Designing a minibinder against an Agenet domain protein from Lotus japonicus

The chemical problem at this site was that greasy and charged surfaces lay side by side. Aromatic and aliphatic side chains, which favor burial, sat among loops rich in glutamate, which is costly to take out of water without a polar partner. The target was the Agenet domain (AGD)-containing P1-like protein of Lotus japonicus, possibly just one domain of it, and the binder was a 66-residue helical miniprotein.

Target sequence: MSTPPRVYTPGNRVEVMGYEPGFIGSYYEATILTVLDDGRYEVIYKNLVEDEETKIPLKEYLRPQDLRPRPPPVREAIEFKLTQHVDVFINEGWWIGAVAAKDMDRSVYLVYFESTGKAAEYDSSLVRVHQELINGLWYRSDP

Starting binder: MRFIPPDKVLELLPEEERQPSRDQVAAGAARHGGKVPINKAAIYLARTTGRPLDEMRAELLEAADQ

The predicted pose of the binder on its target:
Amino acid sequence: MSTPPRVYTPGNRVEVMGYEPGFIGSYYEATILTVLDDGRYEVIYKNLVEDEETKIPLKEYLRPQDLRPRPPPVREAIEFKLTQHVDVFINEGWWIGAVAAKDMDRSVYLVYFESTGKAAEYDSSLVRVHQELINGLWYRSDP
Amino acid sequence: MRFIPPDKVLELLPEEERQPSRDQVAAGAARHGGKVPINKAAIYLARTTGRPLDEMRAELLEAADQ
Repeated sequence: MSTPPRVYTPGNRVEVMGYEPGFIGSYYEATILTVLDDGRYEVIYKNLVEDEETKIPLKEYLRPQDLRPRPPPVREAIEFKLTQHVDVFINEGWWIGAVAAKDMDRSVYLVYFESTGKAAEYDSSLVRVHQELINGLWYRSDP
Repeated sequence: MRFIPPDKVLELLPEEERQPSRDQVAAGAARHGGKVPINKAAIYLARTTGRPLDEMRAELLEAADQ
């Protein structure tokens, strides 16, 4: 097998998927800047910066398997169900968890993160449906 | 991208978290020629310690300059 097939082009919006221990279940928004001859991509992160004072966006060289396309936008409001997998926006990226409780009068979800074994409350605006890309098709999480 | 030695990442953890974190930090370093990207280290430290990401990033940058 020579060079892997090209999947992305400059300007494509992607998410960097954490696969390292301690980062599994994370999705960080980025944009493709450069396609390298060795099959890697240079990306620029939307939210991560190299230096907090200068606000210079972070760049990284990544393999195709470290990336996924930006998930389809969700147009409708969703009330997530108990046990449903969701992503929560924490530390400038999305982290998968599961709904452990909800209080919709206060617009909050209690979300449990298997990665840390901890739960915390988040405003519903920080929560999105978890989506998986399998064989080119997007699937939403379902309880 | 700024990088930091794995030992300096571990030094920013509470003592009881250093040994359990050693393999994860080493795995991050292995992807990048033996040093950890500061952006990845900051995220790991923020999750592990519960401290803010921007605080952890600043401490890592200071440690990297030593």

All structures and changes in binding came from a computer model that rated predicted interfaces, and none was measured.

At the start, binder helix 3 set I43 against the target's F23, Y28, L48 and W95, with Y44 and R47 alongside. Helix 2 lay along the target loop carrying Y19, E20 and P21, while helix 4 reached the target's E52 and N91. Every substitution was made in the binder, on the best design so far.

1. K40I with R47N left predicted binding essentially unchanged. Both positions lay in helix 3. K40 had only grazed the target, whereas isoleucine rested against target E20 and F23. R47 had leaned on target W95 and T116 and hydrogen-bonded to S115; the shorter asparagine bonded to target N91 instead. Binder R31 also lost its salt bridge to target D66, and binder Y44 its contact with target F23. Gains and losses may have cancelled, and the starting design was kept.

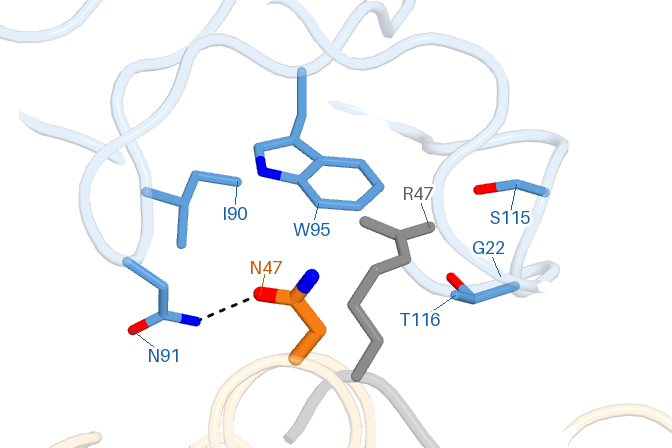
R47N is shown near target N91, W95, S115 and T116, with the old side chain in gray, the new one in orange and target residues in blue. These views use one predicted model apiece and draw its polar contacts as dashes; the discussion ignores those that don't recur across predictions.

2. K40Q with Y44H gave a poorer predicted binder. The model could not place this mutant reliably, so its new contacts were unknown. Glutamine removed a positive charge near target E20 and E60, and histidine offered a smaller, more polar ring where tyrosine had covered target G22 and F23. Either could have been responsible.

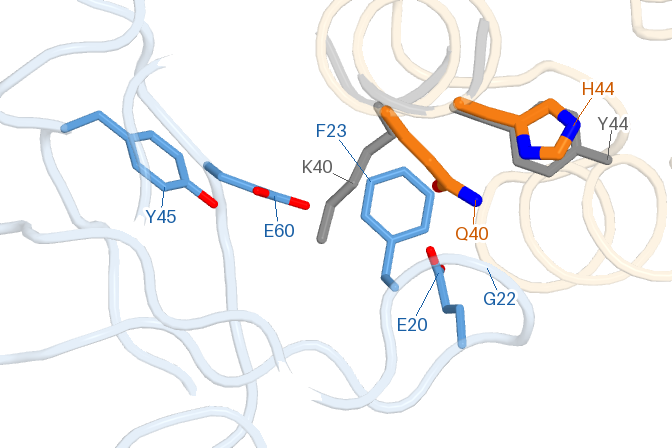
K40Q and Y44H are laid onto the earlier design's pose, beside target E20, G22, F23 and E60.

3. I43A reduced predicted binding. Isoleucine had reached from helix 3 into the target's cluster of F23, Y28, L48 and W95, and with alanine no dependable binding arrangement emerged. A lone methyl group probably left too much of that hydrophobic hollow empty.

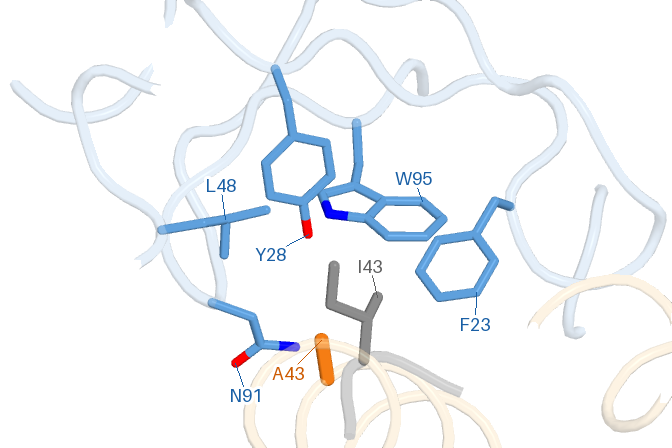
I43A is shown among target F23, Y28, L48 and W95.

4. The mutant carrying I43V and R57N underperformed in silico. Valine kept the branching of isoleucine but was one carbon short for the same cluster. In helix 4, asparagine replaced an arginine that had brushed target V49, E50 and E52. The pose was uncertain, and although a looser fit at 43 would agree with the alanine result, the lost charge could also have mattered.

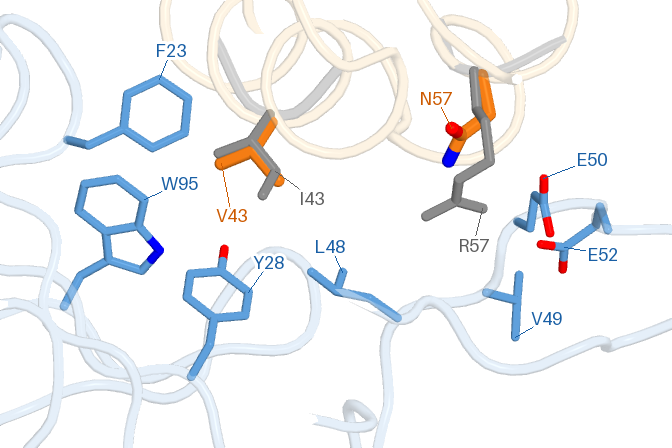
I43V and R57N are laid onto the earlier design's pose, with target F23, Y28, L48, E50, E52 and W95.

5. With K40F and R57L, the design was predicted to bind more weakly. Both basic residues had made only fleeting contacts, K40 near target E20 and E60, and R57 near target E50 and E52. Their hydrophobic replacements yielded no trustworthy pose. Removing positive charges opposite an acidic surface was a plausible cost, though isoleucine at 40 had been tolerated in the first mutant.

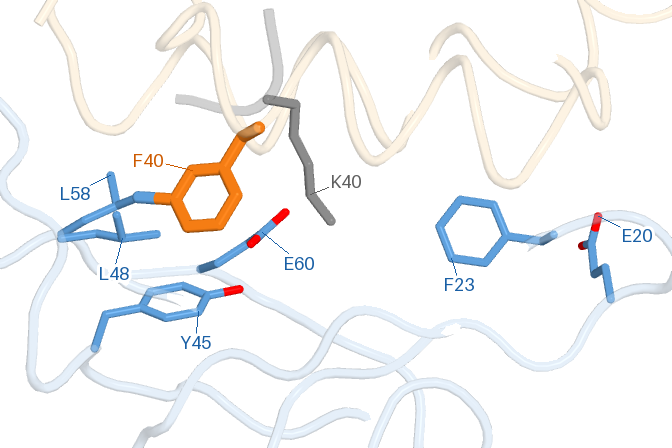
K40F is shown near target E20, F23, L58 and E60.

6. Q24R was inferior by the score. Glutamine in helix 2 had lain against target P21, and the arginine mutant could not be docked with any assurance. A proline ring offers no partner for a charge, so adding one may have been unhelpful here, despite the target's many acids.

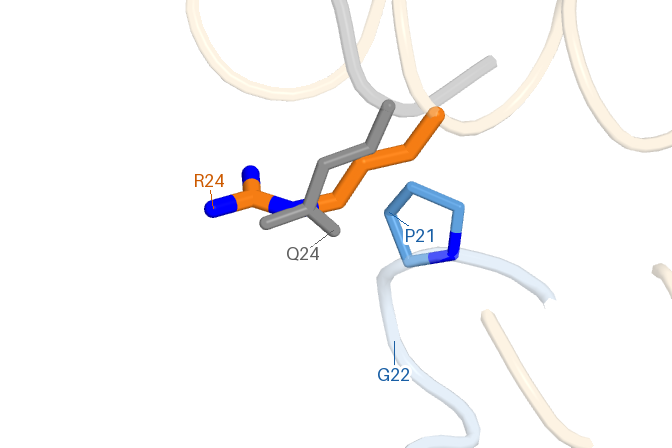
Q24R is shown next to target P21 and G22.

7. R47A made the design a poorer predicted binder. Alanine could neither reach over target W95 and T116 as arginine had, nor donate its hydrogen bond to target S115. The model settled on no clear pose, but the loss suggested that this end of helix 3 benefited from a side chain able to reach the target.

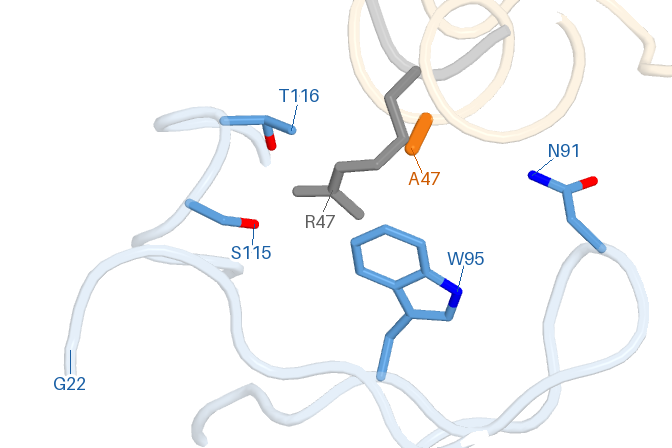
R47A is shown with target W95, S115 and T116.

8. R47I together with R57T lowered predicted binding. Isoleucine brought hydrocarbon to the position facing target W95, but in a short, stiff form, and threonine removed the charge near target E52. Both residues branch at the beta carbon, which suits helices less well than arginine does. With the pose unresolved, neither could be singled out.

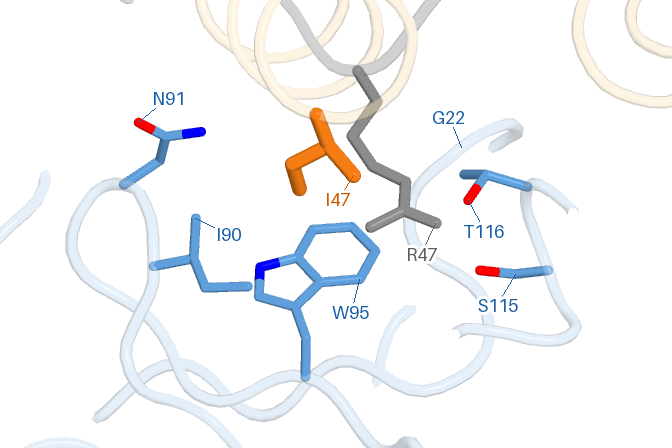
R47I is shown near target I90, W95, S115 and T116.

9. L53W underperformed in silico. Leucine in helix 4 had rested on target N91, and the tryptophan mutant had no reliable placement. The large, rigid indole may have been hard to accommodate between the target's loops.

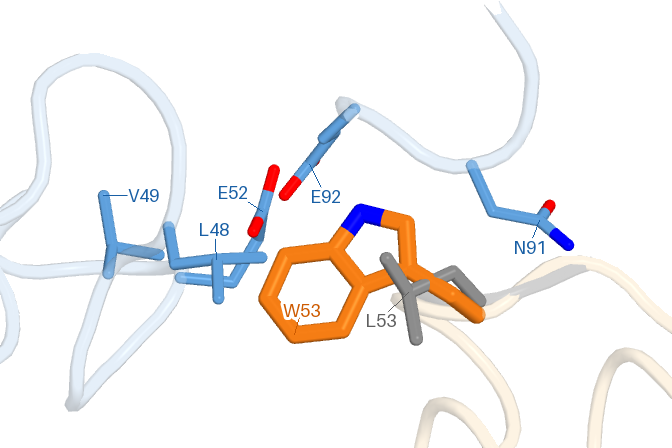
L53W is laid onto the earlier design's pose, among target L48, E52, N91 and E92.

10. A46F with L61A was predicted to bind more weakly. A46, in helix 3, had scarcely reached target N91, and L61, in helix 4, had made no lasting contact with the target. The mutant's position was left in doubt. Phenylalanine might have crowded the interface, or losing leucine might have loosened the binder's own fold; the contacts did not say.

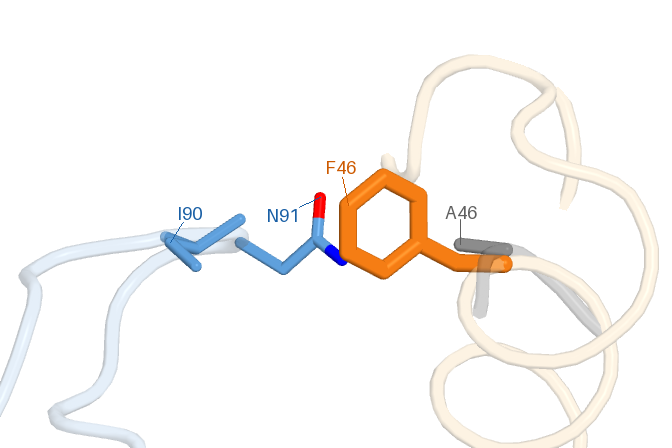
A46F is laid onto the earlier design's pose, beside target I90 and N91.

11. G28I greatly improved predicted binding. Glycine in helix 2 had hardly met target E20, whereas isoleucine fitted against both E20 and F23. Binder K40 now also lay against target E20 and formed a salt bridge with it, although binder R31 lost its bridge to target D66. The new side chain apparently filled a gap beside the aromatic ring, and replacing flexible glycine may have steadied the helix too. This became the best design so far, and G28I was carried forward.

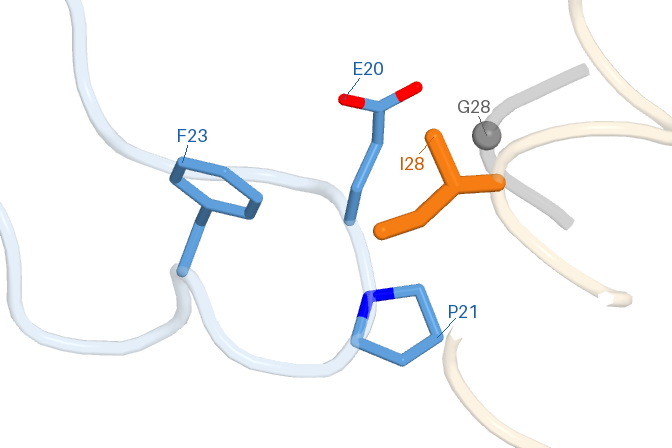
G28I is shown with target E20, P21 and F23.

12. R47L gave a poorer predicted binder than the G28I design. Leucine kept arginine's contact with target W95 but could not hydrogen-bond to target S115. Elsewhere, binder M1 gained contact with target L58 and binder R57 a salt bridge to target E92, while binder Y44 came away from target G22. Leucine seemed to give up a polar bond without finding additional surface in return.

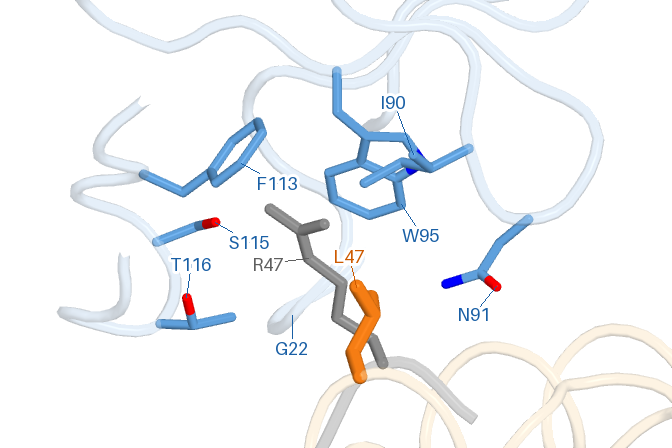
R47L is shown near target I90, W95, S115 and T116.

13. With H32F, predicted binding was reduced. In the best design so far, this helix 2 histidine hydrogen-bonded to target E20, which phenylalanine only skimmed. The rings are of broadly similar size, but phenylalanine has no donor for a carboxylate, so the missing bond was the likely cause.

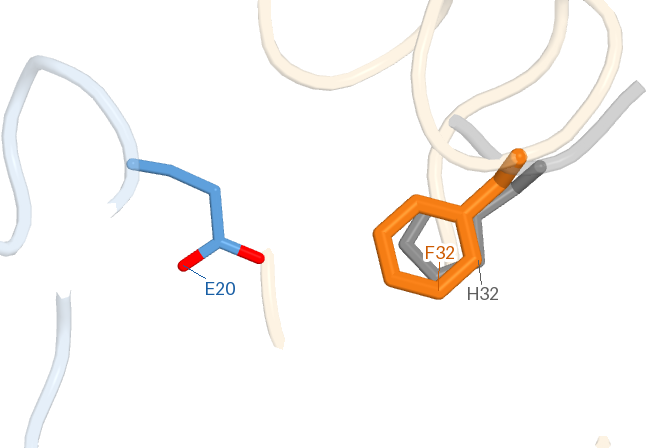
H32F is shown beside target E20.

14. R47G was inferior by the score. The contact with target W95 and the bond to S115 both disappeared, leaving only faint approaches to target N91 and T116. As with alanine, too little reach was the probable trouble, and glycine may also have weakened helix 3.

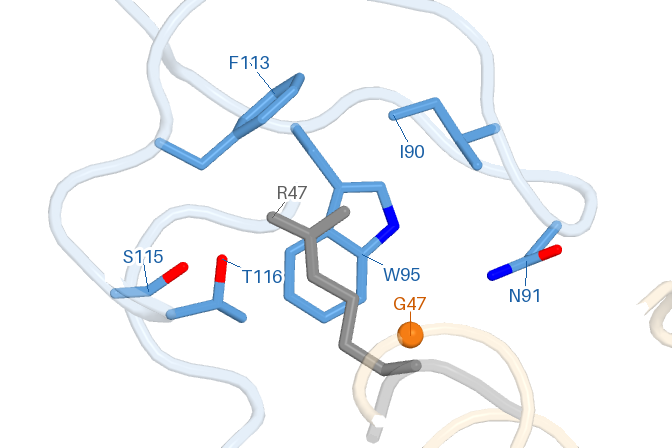
R47G is shown with target N91, W95, S115 and T116.

15. L53F with R57Q was predicted to bind more weakly. Phenylalanine lay against target L48, where leucine had contacted target N91. Glutamine exchanged arginine's salt bridge with target E52 for a hydrogen bond to the backbone of target V49. Helix 4 thus found new partners, apparently less valuable ones, though the cost could not be divided between the substitutions.

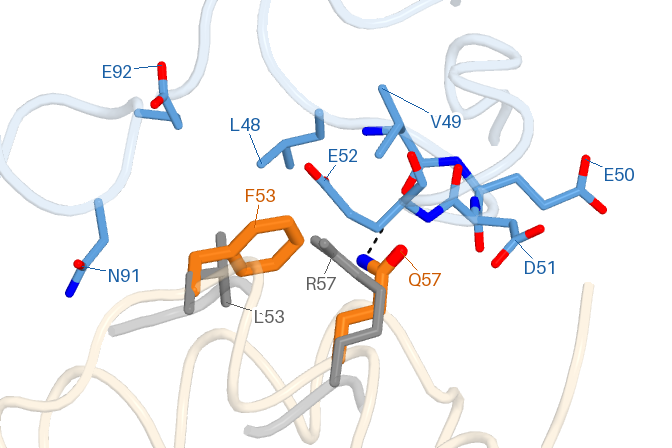
R57Q and L53F are shown near target L48, V49, E52 and N91.

16. I43A, this time on the G28I design, underperformed by a wide margin in silico. Once again, removing the side chain that touched target F23, Y28, L48 and W95 left no credible pose. The added packing from binder I28 evidently could not substitute for filling this hollow.

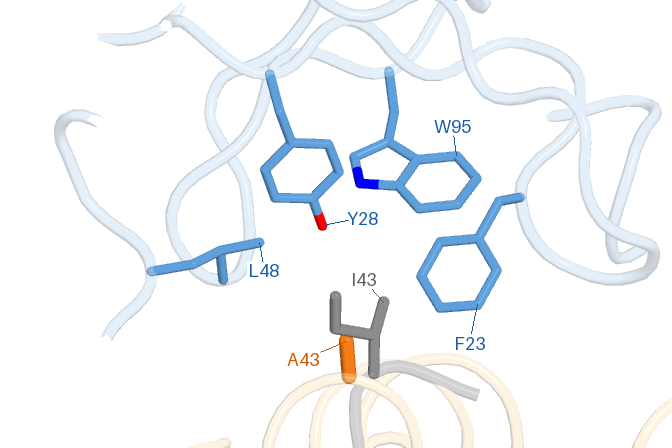
I43A is shown with target F23, Y28, L48 and W95.

17. R47M with D65R was predicted to bind far more tightly. Methionine gave up the hydrogen bond to target S115 but spread across target I90, W95 and T116. Its long, unbranched, flexible chain may have followed that surface better than leucine could. Position 65, in helix 4, had no persistent target contact before or after, yet swapping acid for base could have helped at a distance, so neither substitution earned the credit alone. Binder N39 lost contact with target L58, and binder R57 gained the bridge to target E92, which had also appeared with R47L and so was hardly a full explanation. Both substitutions were kept.

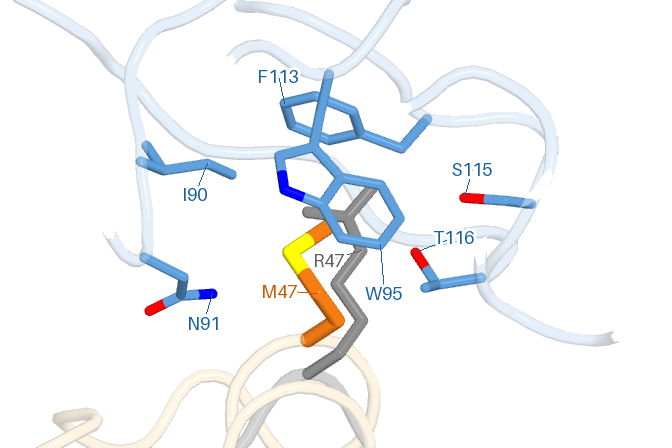
R47M is shown with target I90, W95, S115 and T116.

The best design overall therefore carried G28I, R47M and D65R. It was a far better predicted binder than the starting design, and its interface was modelled with confidence.

Final binder: MRFIPPDKVLELLPEEERQPSRDQVAAIAARHGGKVPINKAAIYLAMTTGRPLDEMRAELLEAARQ

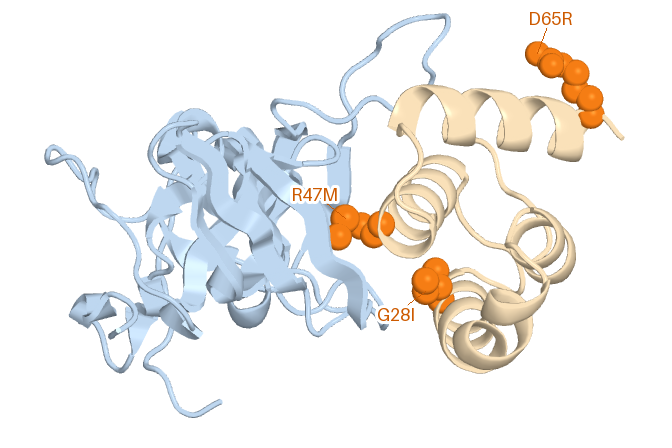
The whole final complex is shown with the target in pale blue, the binder in pale orange and the side chains that differ from the start as orange spheres.

What this target wanted, as far as the predictions went, was well-fitted hydrophobic contact with polar partners around it. They favored isoleucine at binder 43, filling the hollow of target F23, Y28, L48 and W95, and another at 28, against target E20 and F23, with binder Y44 covering target G22 and F23. At 47 they favored reach: methionine across target I90, W95 and T116 did best, though only tested alongside D65R, while alanine, glycine and leucine each fell short of arginine.

Around that core, the favored design answered the target's acids. Binder H32 hydrogen-bonded to target E20, and salt bridges joined binder K40 to target E20 and E60, and binder R57 to target E52 and E92. The case for K40 and R57 was less direct, since neither was changed alone. The predictions argued against shrinking binder 43, removing the hydrogen-bonding ring at 32, putting arginine at 24 opposite target P21, or replacing the leucine at 53 with a bulky aromatic.